The target is a toxin from Methylococcaceae.

Target sequence: MQPYVLTQLAANDLKDIARYTLGQWGKKQSLQYANLLEKRFQEIADSTVISRSFSNLYPQIRVTHCEHHYIFYVHDEGERPCILAVLHERMDLVSRLPDRLG

Starting nanobody, numbered sequentially: QVQLVESGGGSVQAGGSLRLSCAASGRTPLIKIMAWFRQAPGKERENVAVIKVFSGKTYYAESVKGRFTISRDNAKNTVYLQMNSLKPEDTAVYYCAAIRLKLADDSDGYERYYWGQGTQVTVSS

Predicted complex (target, then binder):
């Protein structure tokens, strides 16, 4: 049982990242990048990350950075954290995230 | 999962106002849409108002535009329906509904819709 859950959107983000990194860097580096993201998800579950609030409008959404991506998540007390999205750091995060989540 | 409890229903004279509340509990950070529906006797349940939690966008049935306002209190996980200028045809059981985000491990039978028990609104002439 994984110590975190993914939204379908976050799972799709990870597939897109894997496809991109494989095409740009090859299998070895793509796997290393995926392992760094996985490690950050484990740290989110362990509550050992440095993170910030995404905005005052959504105070429960937390953001942490990993390599070239921001990871957006929620972590209720007593629950596994839920990864909402994994977006490239150069994207317009303020406009992109609310529209993607609905 | 997610539990929804409505309150604030009652009887009022035409032209009056009521404020409905819907308190959400459980996995509430995963809710992406909250809505109010109503069902009058002998009629089908109809959507009255919708709020998209993450974008804040709202939508209203034509019959209630300008009279009803949906709003949300994130700190209390509560959605409100302010009903002004009430008419006898607004008489119905009002239901709160929520839809949560789809998770990657949801089965193909995904149950992401949640309903409250309903609260009666009666508007007399």
């Amino acid at each position: 049982m994984q110590p975190y859950v993914l939204t379908q959107l976050a799972a799709n983000d990870l597939k897109d990242i894997a496809r991109y990194t494989l095409g740009q860097w090859g299998k070895k580096q793509s796997l290393q990048y995926a392992n760094l993201l996985e490690k950050r998800f484990q740290e989110i579950a362990d509550s050992t990350v440095i993170s910030r609030s995404f905005s005052n409008l959504y105070p429960q959404i937390r953001v942490t950075h990993c390599e070239h991506h921001y990871i957006f998540y929620v972590h209720d007390e007593g629950e596994r954290p839920c990864i909402l999205a994994v977006l490239h750091e150069r994207m317009d995060l303020v406009s992109r995230l609310p529209d993607r989540l609905g | 999962q997610v539990q929804l409890v409505e309150s604030g229903g009652g009887s009022v004279q035409a032209g009056g106002s009521l404020r409905l509340s819907c308190a959400a509990s459980g996995r509430t950070p995963l809710i992406k849409i909250m809505a109010w529906f109503r069902q009058a006797p002998g009629k089908e349940r109809e959507n009255v108002a919708v709020i998209k939690v993450f974008s804040g966008k709202t939508y209203y049935a034509e019959s209630v535009k300008g009279r009803f306002t949906i709003s949300r209190d994130n700190a209390k996980n509560t959605v409100y329906l302010q009903m002004n200028s009430l008419k006898p045809e607004d008489t119905a059981v009002y239901y709160c509904a929520a839809i949560r985000l789809k998770l990657a491990d949801d089965s193909d039978g995904y149950e992401r819709y949640y309903w409250g028990q309903g609260t009666q609104v009666t508007v007399s002439s």

All structures and binding effects here are computed, and only experiments could confirm them.

## Trial 1

What happens when the nanobody changes R to N at position 27, K to D at 32 and F to L at 54?

Prediction: Affinity decreases sharply, and the starting design remains the running best. In a shifted pose, CDR1's N27 loses arginine's salt bridge to target D76. In CDR2, F54 lay against target Y58, I61, P98 and L101, while the smaller leucine reaches Q60 and L101. D32 makes no lasting contact.

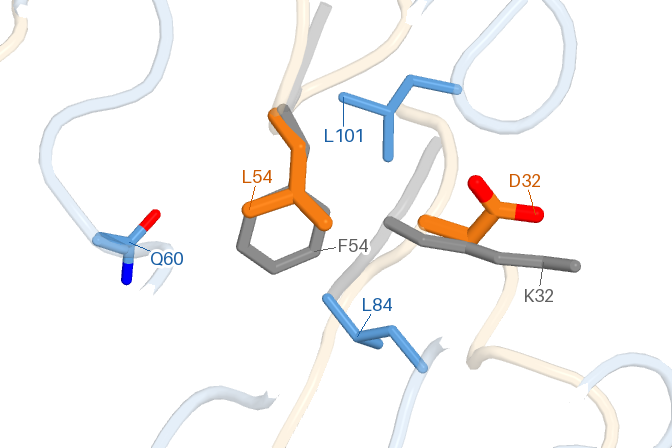
Mutations F to L at 54 and K to D at 32 near target Q60, L84 and L101, with the old binder overlaid on the new pose (old side chains gray, new orange, target blue). In every panel, a dashed line is a polar contact in that particular model; some don't hold up in repeat predictions, and the text doesn't count them.

## Trial 2

What follows from P to S at position 29 and D to E at 105?

Prediction: Binding is about level, so neither is kept. S29 trades proline's packing against target Q60, V74 and D76 for a hydrogen bond to D76. In CDR3, the longer E105 reaches target V5 and forms a salt bridge with R80. Gains and losses may cancel.

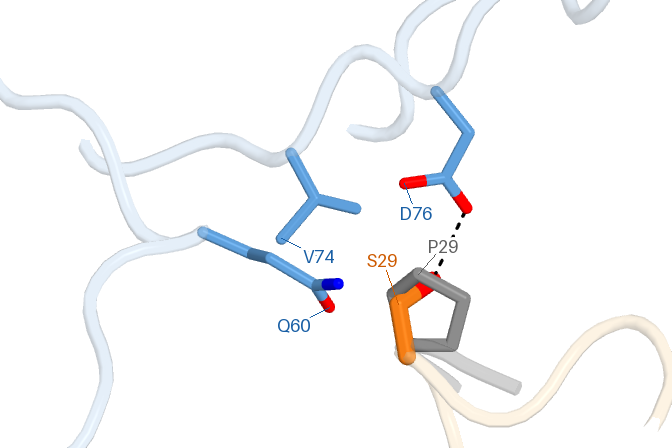
P to S at 29, with target Q60, V74 and D76.

## Trial 3

How does the nanobody fare with K to R at position 32, L to V at 103 and A to P at 104?

Prediction: A large loss, with no reliable binding arrangement found. Previously, L103 rested on target T7 and A104 shared backbone hydrogen bonding with target L6. Proline lacks an amide hydrogen and could disrupt that pairing, though its effect is not isolated.

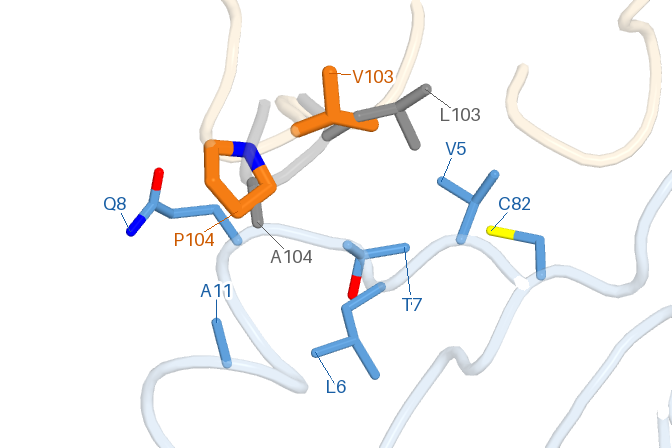
A to P at 104 and L to V at 103, with target L6 and T7.

## Trial 4

What if T to A at position 28 accompanies P to S at 29?

Prediction: Affinity increases, giving a new running best. Both A28 and S29 make backbone hydrogen bonds to target D76, and the serine side chain bonds to it too, while R27 loses its salt bridge there. S29 brought no gain in trial 2, so A28 may help the loop settle around this carboxylate.

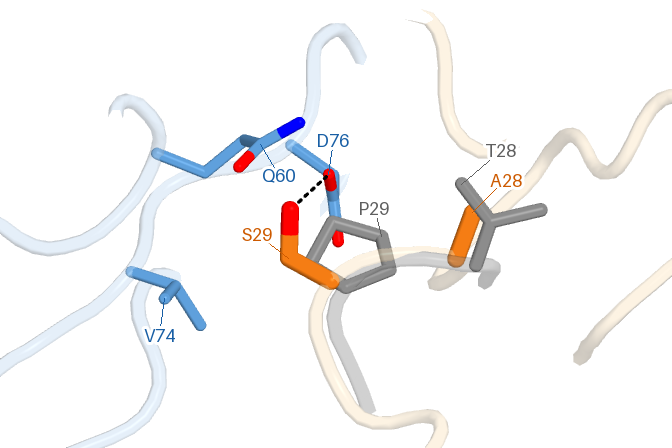
P to S at 29 and T to A at 28, with target Q60, V74 and D76.

## Trial 5

What comes of S to G at position 55 and E to D at 111?

Prediction: Computed binding goes up, and both mutations are carried forward. S55 only grazed target Y58, whereas G55 makes a backbone hydrogen bond to it, replacing that of F54. Glycine's flexibility may suit this turn. Position 111 stays off the interface, but the two effects are not separated.

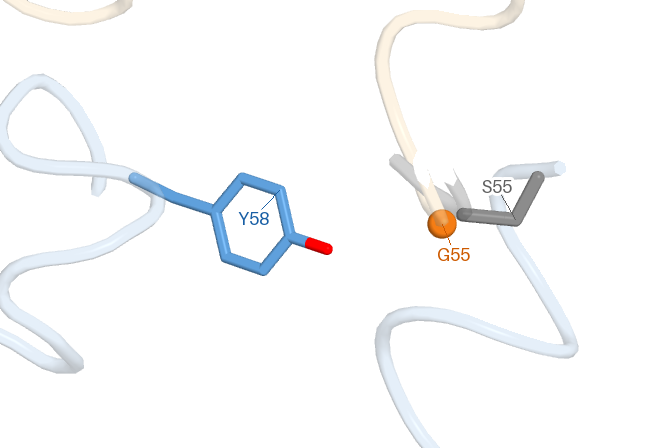
S to G at 55, with target Y58.

## Trial 6

How do K to M at position 32, F to N at 54 and A to V at 104 affect binding?

Prediction: Binding is much weaker. N54 hydrogen-bonds to target Y58 and the P98 backbone, but these bonds probably cannot replace an aromatic ring on a largely nonpolar patch. G55 also loses its bond to target Y58. M32 and V104 preserve the earlier contacts.

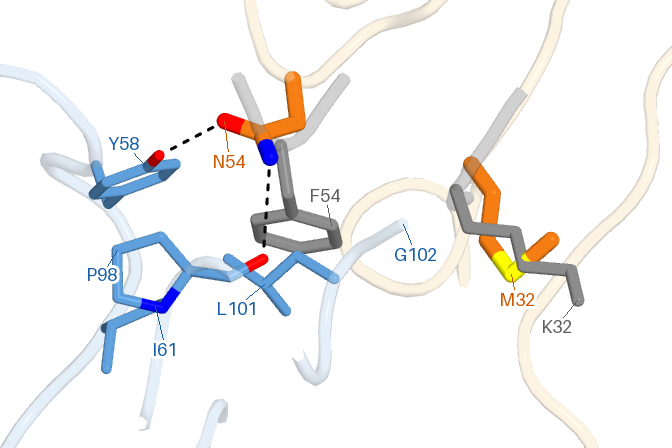
F to N at 54 and K to M at 32, with target Y58, P98 and L101.

## Trial 7

What about G to P at position 26 and A to T at 28?

Prediction: Affinity decreases. Position 26 loses its faint contact with target D76 and E79, and T28, like alanine, only brushes D76. Between them, R27 loses its packing and salt bridge with target E79, perhaps because the stiffer residues reshape CDR1.

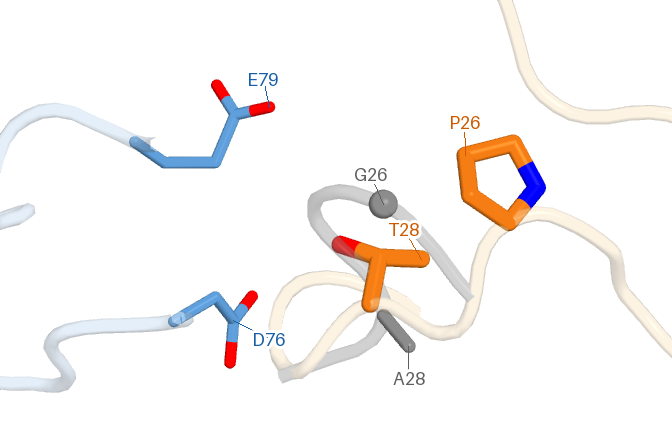
A to T at 28 and G to P at 26, with target D76 and E79.

## Trial 8

What do D to E at position 105 and R to K at 112 bring?

Prediction: Little changes, and the running best stands. E105 reaches target R80, which aspartate did not, while position 112 stays clear of the target. An exposed salt bridge may add little because water competes for both charges.

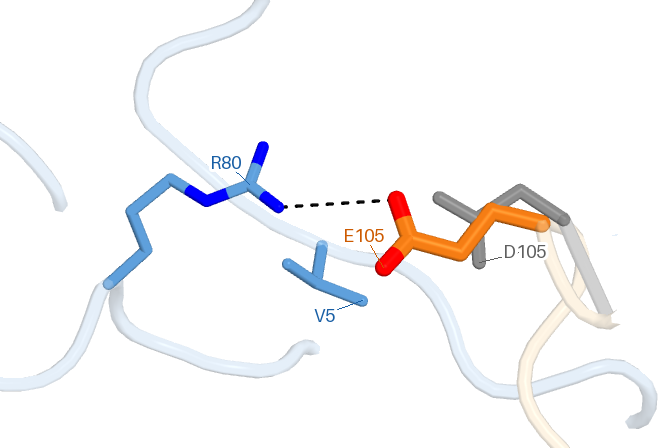
D to E at 105, with target V5 and R80.

## Trial 9

Where do R to K at position 27, L to M at 30 and L to N at 103 lead?

Prediction: Computed binding goes down steeply. K27 still touches target E79 but loses the salt bridge. M30 keeps leucine's contact with target C82, while the polar N103 leaves target T7 for V5. The lost charge pair and lost leucine packing could both contribute.

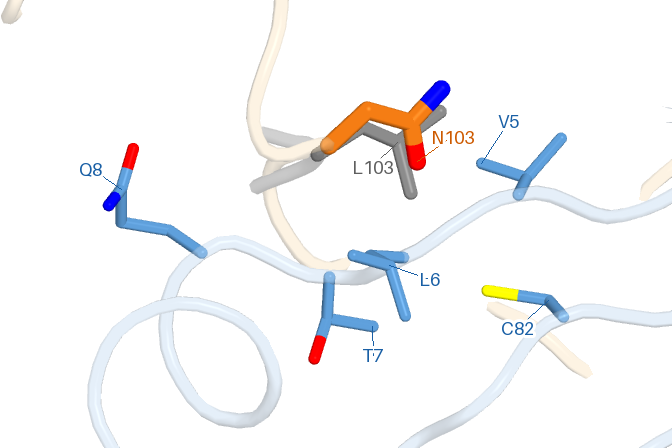
L to N at 103, with target V5 and T7.

## Trial 10

What results from D to E at position 105, S to T at 107 and Y to N at 110?

Prediction: Affinity holds roughly steady, and none is kept. E105 again pairs with target R80. Positions 107 and 110 have no persistent target contact before or after, which may explain their tolerance.

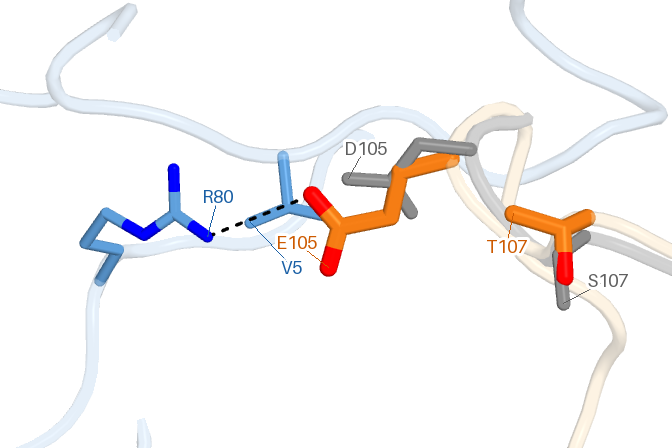
D to E at 105 and S to T at 107, with target V5 and R80.

## Trial 11

What is the effect of F to H at position 54, G to M at 55 and L to R at 103?

Prediction: Binding is far weaker, and the complex cannot be modelled with confidence. The replaced residues provided packing against target Y58, P98, L101 and T7, plus a backbone bond to Y58. Added polarity or bulk could disturb any of these.

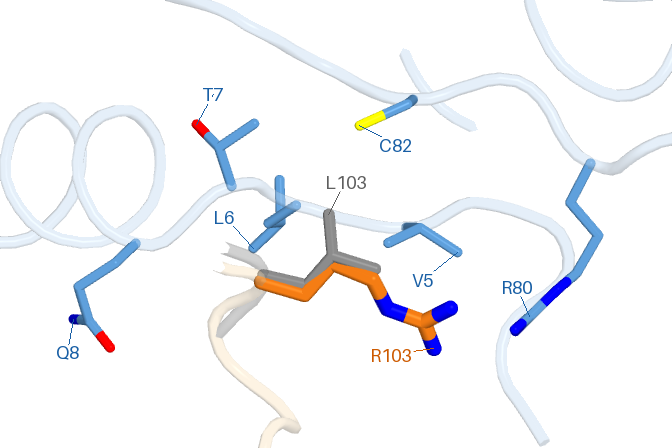
L to R at 103, with target V5, T7 and R80.

## Trial 12

How does K to N at position 57 work with D to E at 105?

Prediction: There is no clear gain or loss, so both are dropped. Position 57 in CDR2 remains off the interface. E105 bridges to target R80 and framework A75 gains a backbone bond to target Q60, apparently to little effect.

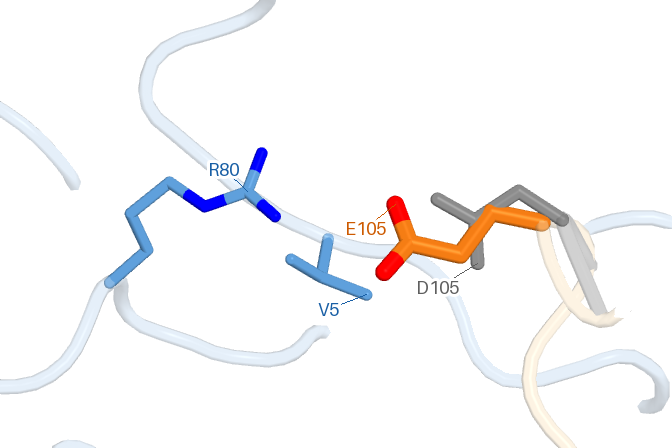
D to E at 105, with target V5 and R80.

## Trial 13

What if I to V at position 33 joins D to E at 105?

Prediction: Binding is essentially unchanged, as is the running best. Neither residue at CDR1 position 33 engages the target. E105 pairs with target R80, while S29 loses contact with target Q60.

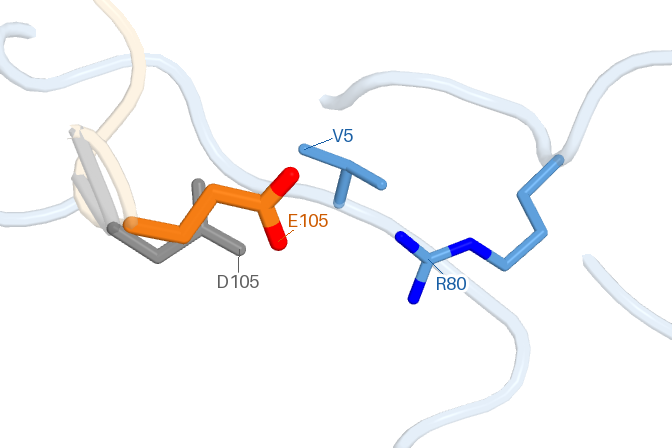
D to E at 105, with target V5 and R80.

## Trial 14

What follows from I to V at position 33, D to E at 105 and Y to W at 113?

Prediction: Affinity increases, and all three enter the running best. E105 pairs with target R80, R27 bonds to the R80 backbone, and A75 bonds to target Q60. Only W113 distinguishes this from trial 13, so it appears to supply the gain in this setting. It has no lasting target contact, leaving the mechanism unclear.

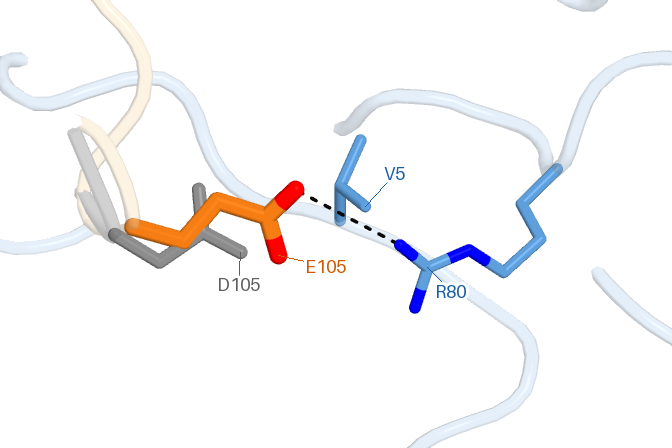
D to E at 105, with target V5 and R80.

## Trial 15

How do K to H at position 102 and A to Q at 104 fare?

Prediction: Binding stays about the same, and neither is retained. Backbone hydrogen bonds to target Q8 and L6 persist, and Q104 also touches target A11. Main-chain pairing probably explains why these side chains can vary.

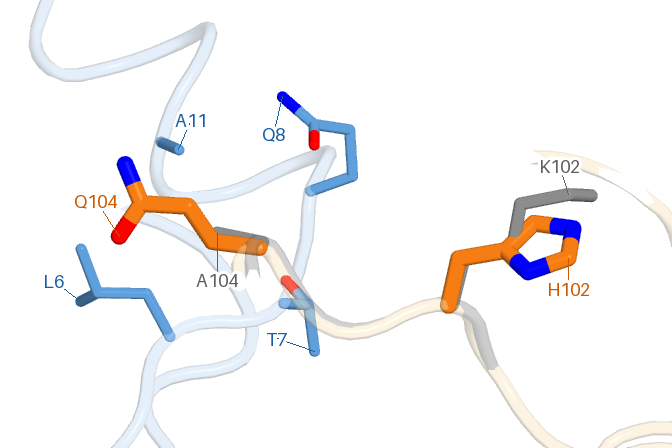
A to Q at 104 and K to H at 102, with target L6, Q8 and A11.

## Trial 16

What happens with G to E at position 26, A to G at 28 and F to L at 54?

Prediction: A large loss. E26 brings negative charge near target E79, and G28 loses the backbone bond to target D76. L54 keeps target Y58 and L101 but no longer reaches P98 or G102, suggesting that leucine covers the patch less well.

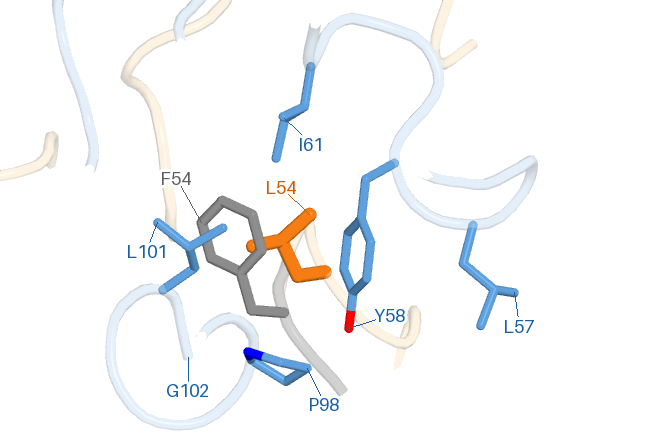
F to L at 54, with target Y58, P98, L101 and G102.

## Trial 17

What comes of G to D at position 26, R to K at 27 and E to D at 105?

Prediction: Computed binding goes down sharply. K27 loses arginine's contacts with target E79 and R80, and D26 may be repelled by this acidic region. D105 loses the bridge to target R80, though earlier trials suggest that bridge matters little.

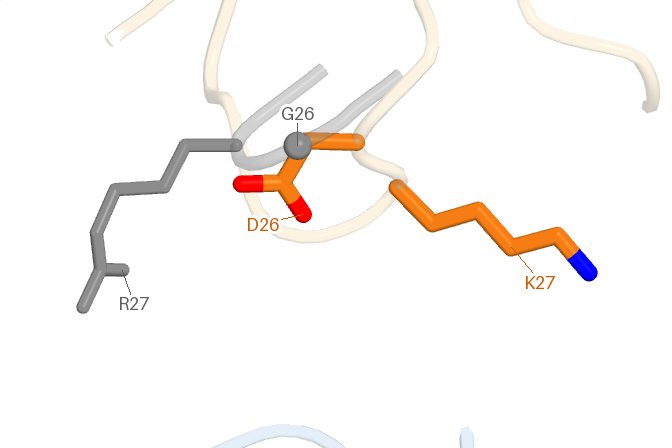
R to K at 27 and G to D at 26, with the old binder overlaid on the new pose.

## What the predictions favor

The best design comes from trial 14, with much stronger predicted binding than the start.

Final sequence: QVQLVESGGGSVQAGGSLRLSCAASGRASLIKVMAWFRQAPGKERENVAVIKVFGGKTYYAESVKGRFTISRDNAKNTVYLQMNSLKPEDTAVYYCAAIRLKLAEDSDGYDRWYWGQGTQVTVSS

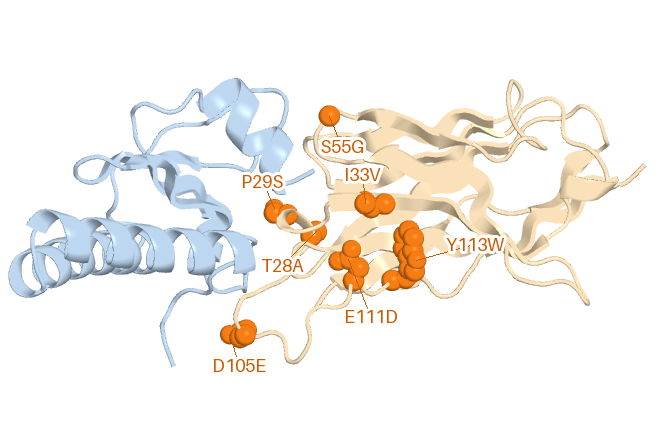
The final complex, with the target pale blue, the binder pale orange and side chains differing from the start as orange spheres.

In CDR1, the predictions favor arginine at 27 beside target E79, small A28 and hydrogen-bonding S29 at target D76, and nonpolar L30 against target C82. In CDR2, they favor aromatic F54 on target Y58, P98 and L101, followed by flexible G55. Framework N74 and A75 add hydrogen bonds around target L57 and Q60.

In CDR3, they favor leucines at 101 and 103 against target T7, with backbone pairing from 102 and 104 to target Q8 and L6. E105's salt bridge appears optional, while W113 seems to help indirectly.

Avoid replacing R27, F54 or L103, putting acids or proline at 26, or putting proline at 104. Each accompanied weaker predicted binding, though always alongside other mutations, so individual blame remains uncertain.